Side-chain changes in a minibinder against an actinomycete DUF1203 protein

A tyrosine, preceded by a pair of valines in a loop, marked the site studied here on a DUF1203 domain-containing protein from Actinomycetes. The binder was a 93-residue miniprotein. All structures and binding effects described below were inferred by computation, and none was observed experimentally.

Target sequence: MTDTRTAYRITALSPALLDDVRAAATTERHCARGGEPLRCCLRDATPGEGLLLFGYEPPLPESPYREKGAVFAHAAPCPGPPRDLAYPADWYGRPQVLRAYDSRGRIHPASRQHDGRDPVAALAAVLAEPGVVLVHSRNVVYGCYMFAAAAG

Starting binder sequence: GIRVEVVSRTPTTATIRLRFPSREYAREVFSDGELLLDLQLRVAEVLRILAAEAGTGLSHPLIERLEITDEDGRPLLSPEETEEIYAKYFRGP

Predicted complex (target, then binder):
């Protein structure tokens, strides 16, 4: 078995945040059509699963570069991703935008796209650039947030 | 090449058709991340133009439905394959 440990850690949405979202009466709820990317566990939904759709603002230092946007998560509590996930298995082959940030929460020029063929190498390369402390992986068409990664 | 068409739209949604010269090429595009990235960028540009024309202040209209067809408008992929591509790469959230 190949050692898949990496120079970075990927972070899914926290259980505490998701408990708050589930408790809010106004949170949109959907039945999965299948394939919706779930930020609680970093997997694609299967048809028929209950989903939450809500606005999420990933944590960053205060700056004009903070963004809030729509994400899906499981409506029911779920175990989350594997602890030392190298990359979400369902998301290989998916092009992404890697938006890199410095310690002040400003966008770093190491930001780049990848075509999904070697996302582990792409993440490692961006996080190795001087001054990068955090990366958000985002979808191409709408820029929707998928996950955060940091050196680690 | 690939043609990106707006089949129908509302101020906040669109049905997008992707016309391919063949089924084989469509499957090549959706299995090759470089080609897929290029296609996604073209679709994003179309959506940006639609949003500007609608004047709603939204960044993009929502792709409500995706059609994948040959040059004559005939479906190239099964409904299941089309739904998977839509959900993975074009739905948004």
């Amino acid at each position: 078995m190949t050692d898949t440990r990496t120079a970075y850690r990927i972070t899914a949405l926290s259980p505490a945040l998701l408990d708050d979202v589930r408790a809010a009466a106004t949170t949109e709820r959907h039945c999965a059509r299948g394939g919706e990317p779930l930020r609680c566990c970093l997997r694609d939904a299967t048809p028929g699963e209950g989903l939450l759709l809500f606005g999420y603002e990933p944590p960053l230092p205060e700056s004009p570069y903070r963004e809030k946007g729509a994400v899906f998560a499981h409506a029911a509590p779920c175990p989350g991703p594997p602890r030392d996930l190298a990359y979400p298995a369902d998301w290989y082959g998916r092009p992404q935008v890697l938006r890199a940030y410095d310690s002040r929460g400003r966008i770093h020029p190491a930001s780049r796209q990848h075509d999904g063929r070697d996302p582990v190498a792409a993440l490692a390369a961006v996080l190795a650039e001087p001054g990068v402390v955090l990366v958000h992986s985002r979808n191409v068409v709408y820029g929707c947030y998928m996950f955060a990664a940091a050196a680690g | 090449g690939i043609r990106v068409e707006v089949v129908s739209r509302t101020p906040t949604t669109a049905t997008i058709r992707l016309r391919f010269p063949s089924r084989e090429y469509a499957r090549e595009v959706f299995s090759d991340g470089e080609l897929l990235l290029d296609l996604q960028l073209r679709v994003a540009e179309v959506l940006r133009i639609l949003a500007a024309e609608a004047g709603t202040g939204l960044s993009h209209p929502l792709i409500e439905r995706l059609e994948i067809t040959d040059e004559d408008g005939r479906p190239l992929l099964s409904p299941e394959e089309t739904e998977e591509i839509y959900a993975k790469y074009f739905r948004g959230p």

In the starting model, the binder's second helix lay against the target's Pro95, Val140, Val141 and the tyrosine, Tyr142, which also formed hydrogen bonds with the backbone of binder residues 61 and 63. The binder's third helix and tail reached the target's Arg33, Glu36, Asp44 and Arg94. Each design was made by changing the running best, initially this starting binder, and was compared with it.

Gly33→Pro, Glu83→Asp and Tyr86→Leu together came out far behind in the prediction. The complex could not be modelled reliably. Binder Glu83 had formed a salt bridge with target Arg33, which the shorter aspartate may have struggled to reach, although the other two changes could equally have been responsible.

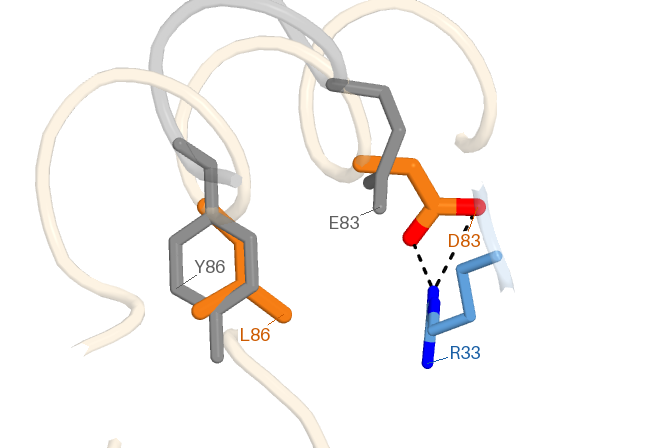
Glu83→Asp and Tyr86→Leu near target Arg33, with old side chains gray, new ones orange and target residues blue. Each close-up shows one of several predicted models, with close polar atoms joined by dashes; a bond that most other predictions lack is treated as absent in the text.

Leu41→Gln with Ala44→Val, both in the second helix, left the prediction essentially level. Position 41 exchanged packing on target Val140 for a hydrogen bond to target Gln113, while the added valine rested on target Val141, which alanine had only grazed. Gains and losses may have balanced, and the pair was not kept.

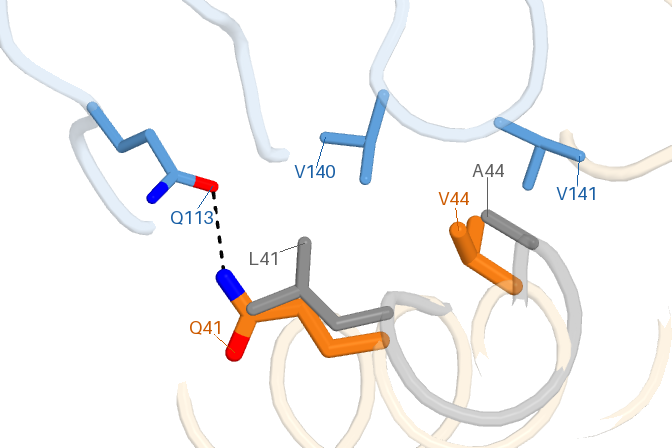
Leu41→Gln and Ala44→Val with target Gln113, Val140 and Val141.

For Ala44→His and Phe90→Met, the predicted effect was negative. No dependable placement of the binder emerged. Both original residues faced target Val141, so a bulky, polar histidine or the loss of the phenylalanine ring could have disturbed the same nonpolar patch.

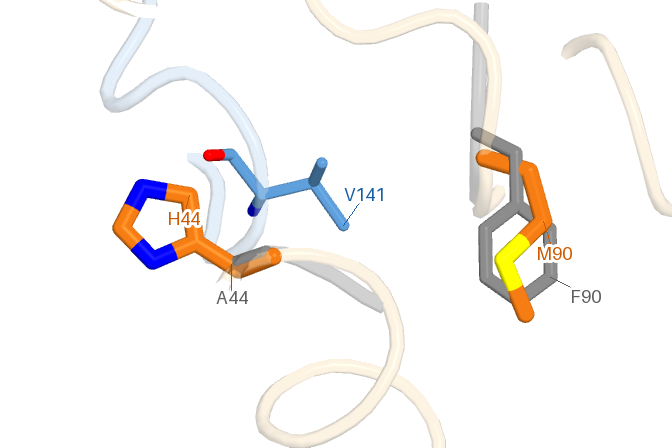
Ala44→His and Phe90→Met near target Val141, with the variant laid onto the earlier pose.

Asp32→Asn, Glu34→Pro and Leu47→Phe came out well behind in the prediction. The binding arrangement became uncertain. Asparagine lacked the charge with which binder Asp32 had paired with target Arg117, and phenylalanine may have been too large where Leu47 had met target Tyr142.

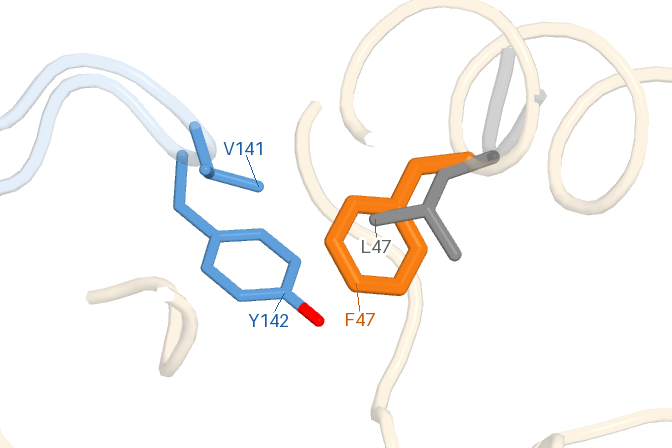
Leu47→Phe near target Val141 and Tyr142, with the variant laid onto the earlier pose.

The predicted effect of Glu34→Lys with Leu41→Phe was negative. Lysine found no lasting partner, although glutamate had been near target Asp115. Phenylalanine met target Val141 instead of Val140, and the binder shifted, pulling its Leu36 and Leu37 off target Pro95. New contacts elsewhere apparently did not compensate. The starting binder remained the running best.

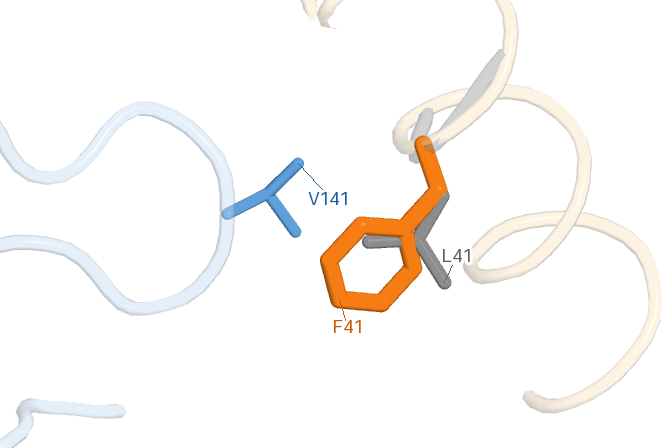
Leu41→Phe near target Val141, with the old binder laid onto the new pose.

Leu37→Trp and Gly92→Glu had a strongly negative predicted effect. The model gave no trustworthy position for the binder. Leu37 had fitted against target Pro95 and Val140, and the backbone of Gly92 had hydrogen-bonded to target Asn139. Either place may have lacked room for a much larger residue.

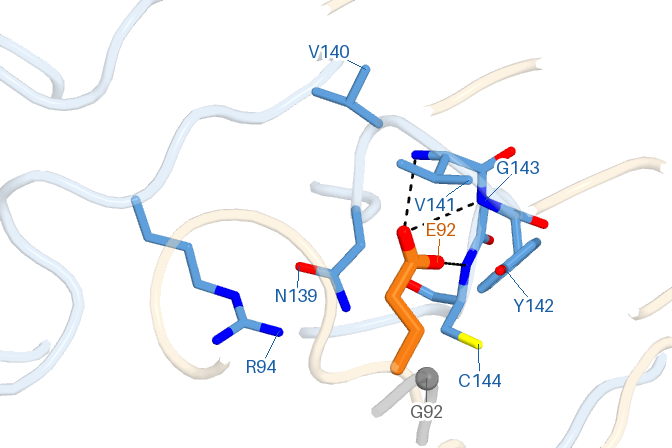
Gly92→Glu with target Arg94 and the stretch from Asn139 to Cys144.

In the third helix, Ala87→Ile with Lys88→Val fell far behind in the prediction. The docking was again unresolved. Valine could not reproduce the salt bridge from binder Lys88 to target Asp44, and isoleucine may have crowded the target's Gly34 to Pro37, which alanine had lightly touched.

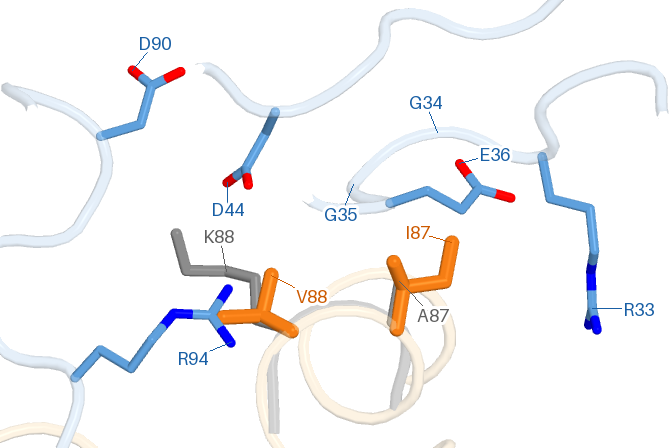
Lys88→Val and Ala87→Ile near target Arg33 to Glu36, Asp44, Asp90 and Arg94, with the variant laid onto the earlier pose.

Glu34→Ser with Asp38→Pro, in the second helix, came out far ahead in the prediction. Where glutamate had only brushed target Asp115, serine settled against it and hydrogen-bonded to target Arg117. A small, neutral hydroxyl side chain plausibly suited these oppositely charged neighbours. Position 38 had no steady contact before or after, but proline could have influenced the shape of the helix, so neither change could be credited alone. This design became the running best.

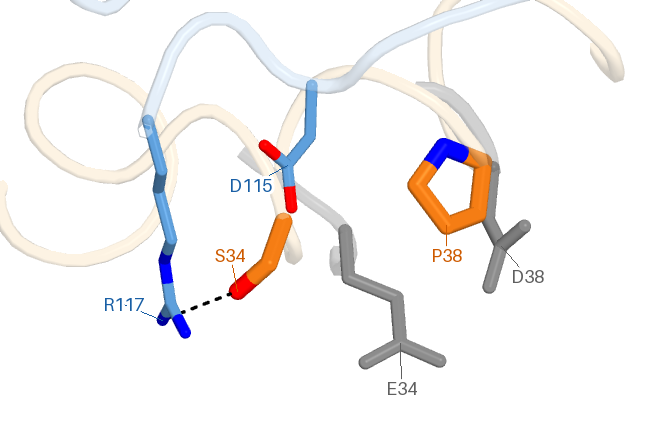
Glu34→Ser and Asp38→Pro with target Asp115 and Arg117.

Leu37→Gln and Leu41→Trp put the next design far behind in the prediction. Glutamine gave up the leucine's contacts with target Pro95, Asp115 and Val140, and tryptophan lay on target Val141 instead of Gln113 and Val140. The binder shifted, much as it had with Phe41, suggesting that an aromatic ring here displaced the helix.

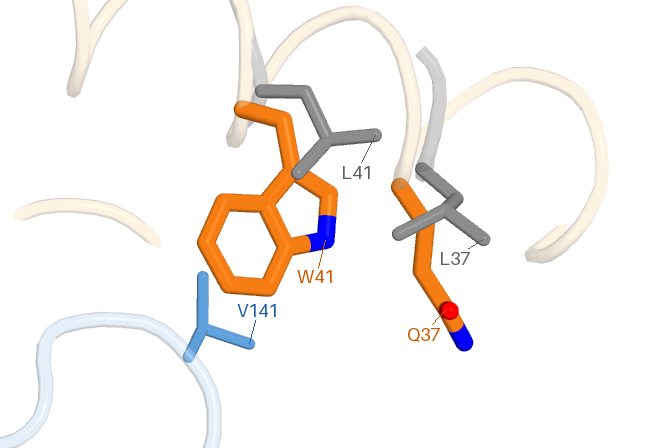
Leu37→Gln and Leu41→Trp near target Val141, with the old binder laid onto the new pose.

With Leu36→Phe and Leu41→Ile, the predicted effect was negative. Phenylalanine stayed on target Pro95, but isoleucine, which branches closer to the backbone than leucine, scarcely reached target Gln113 and Val140. Backbone hydrogen bonds from binder Pro61 and Gly92 were also lost, though Phe90 gained one. Side-chain shape seemed to matter as well as hydrophobicity.

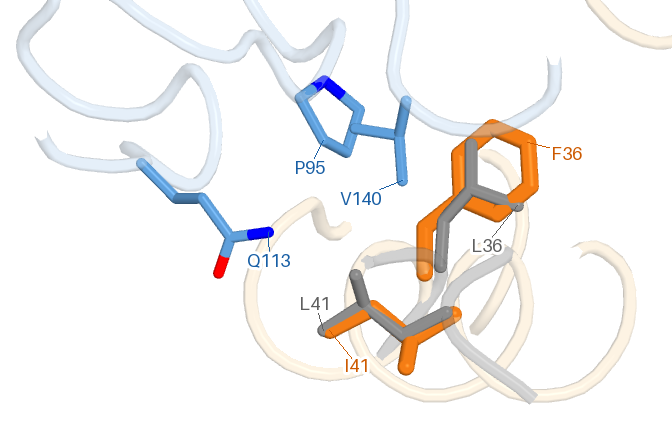
Leu41→Ile and Leu36→Phe with target Pro95, Gln113 and Val140.

Gln40→Asn, Leu41→Arg and Phe90→Thr came out far behind in the prediction. No reliable complex was obtained. All three original residues had covered target Val140 or Val141, and shorter or charged replacements probably suited that nonpolar surface poorly.

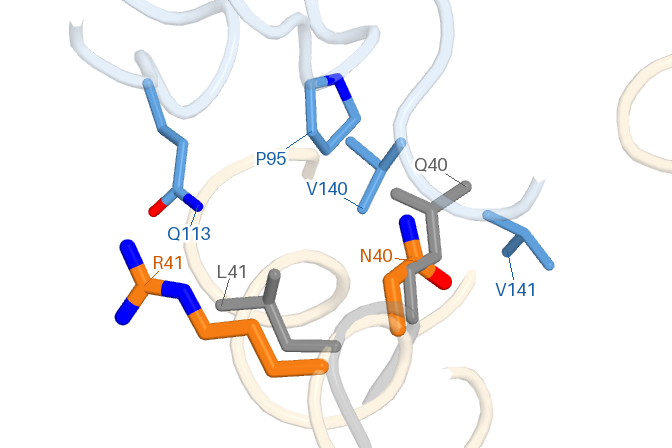
Gln40→Asn and Leu41→Arg near target Pro95, Gln113, Val140 and Val141, with the variant laid onto the earlier pose.

Val4→Ile, Arg42→Gln and Pro61→Phe had a positive predicted effect. Positions 4 and 42 made no steady contact with the target, and Phe61 only skimmed target Tyr142, to which the proline backbone had been hydrogen-bonded. The contacts did not explain the gain. All three changes passed into the running best.

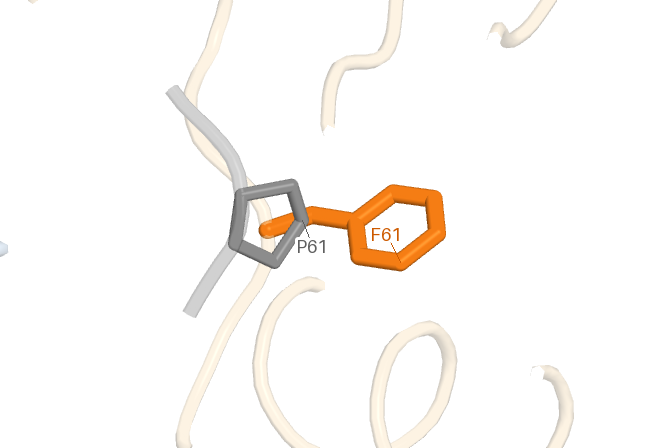
Pro61→Phe, with no target residue close enough to be drawn.

The predicted effect of Ala44→Pro, Glu83→Arg and Phe90→Trp was strongly negative. The binder could not be placed with confidence. Proline may have distorted the second helix, arginine would have faced the like charge of target Arg33, and tryptophan may have overfilled the space beside target Val141.

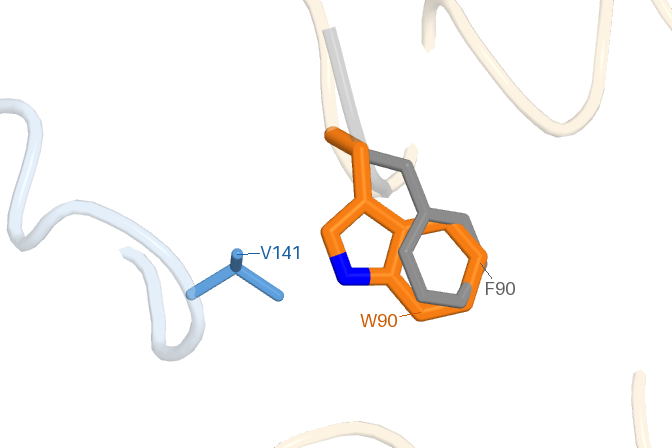
Phe90→Trp near target Val141, with the variant laid onto the earlier pose.

Ser34→Gly, Leu36→Lys and Glu84→Leu finished far behind in the prediction. Glycine lost the serine's contact with target Asp115 and its hydrogen bond to target Arg117. Lys36 stayed on target Pro95 and bonded to the backbone of target Gly93, and Leu84 met target Gly34, but binder Leu47 left target Tyr142. The result was consistent with a useful role for Ser34, without isolating it.

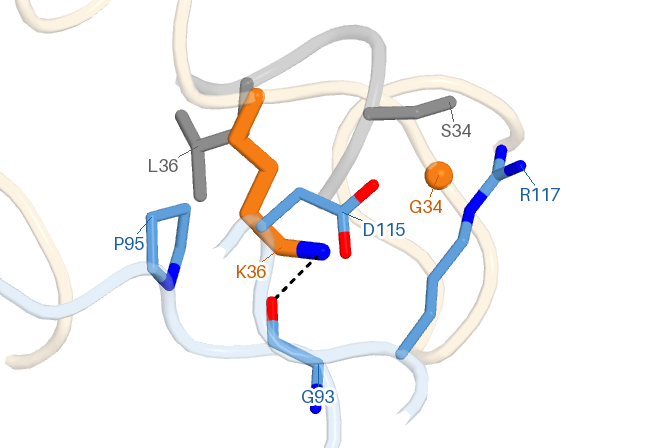
Leu36→Lys and Ser34→Gly with target Gly93, Pro95, Asp115 and Arg117.

Ile2→Val with Asp72→Arg came out ahead in the prediction. Neither loop position touched the target steadily before or after, so the contacts offered no explanation. Both changes were kept.

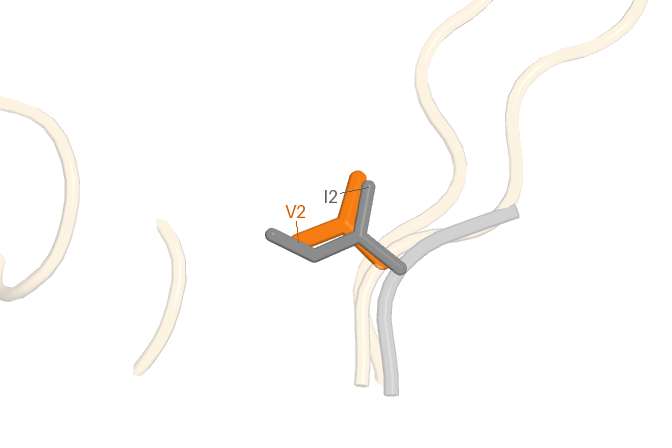
Ile2→Val, with no target residue close enough to be drawn.

This last design was the best overall, far ahead of the start in the prediction and with a confidently modelled interface. It carried Ile2→Val, Val4→Ile, Glu34→Ser, Asp38→Pro, Arg42→Gln, Pro61→Phe and Asp72→Arg. In its model, the backbone at position 61 again bonded to target Tyr142, although Ser34 was no longer among the main contacts.

Final binder sequence: GVRIEVVSRTPTTATIRLRFPSREYAREVFSDGSLLLPLQLQVAEVLRILAAEAGTGLSHFLIERLEITDERGRPLLSPEETEEIYAKYFRGP

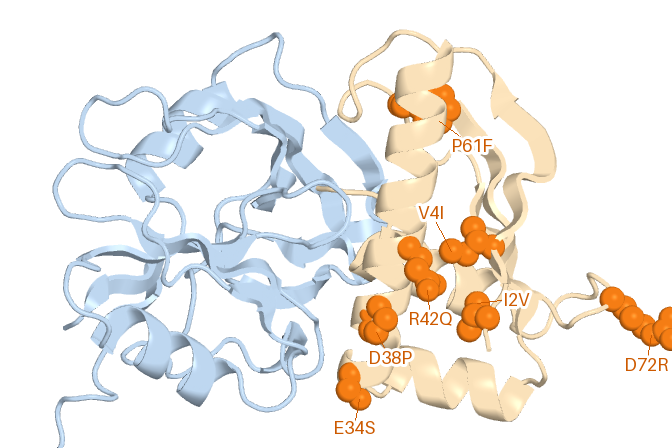
The final complex, with the target pale blue, the binder pale orange and side chains that differ from the start as orange spheres.

Taken together, the predictions favored closely fitted, mostly nonpolar cover for the target's Pro95, Val140, Val141 and Tyr142. The binder supplied it through leucines at 36, 37, 41 and 47, Gln40, a small residue at 44 and Phe90, with Gln41 and Val44 tolerated as a pair. Backbone hydrogen bonds from binder positions 61 and 63 to target Tyr142, and from Gly92 to target Asn139, accompanied this packing, while binder Pro93 rested on target Leu53, Ala70 and Phe72. Around the edge, the predictions favored a small polar residue at binder position 34 and the retention of Glu83, Lys88 and Arg91, facing target Arg33, Asp44 and Glu36 respectively. They disfavored designs with aromatic residues at 37 or 41, added bulk at 87 or 92, replacement of Phe90, or loss of these charge pairings. Because changes always came in groups, the preference at any single position remained an inference.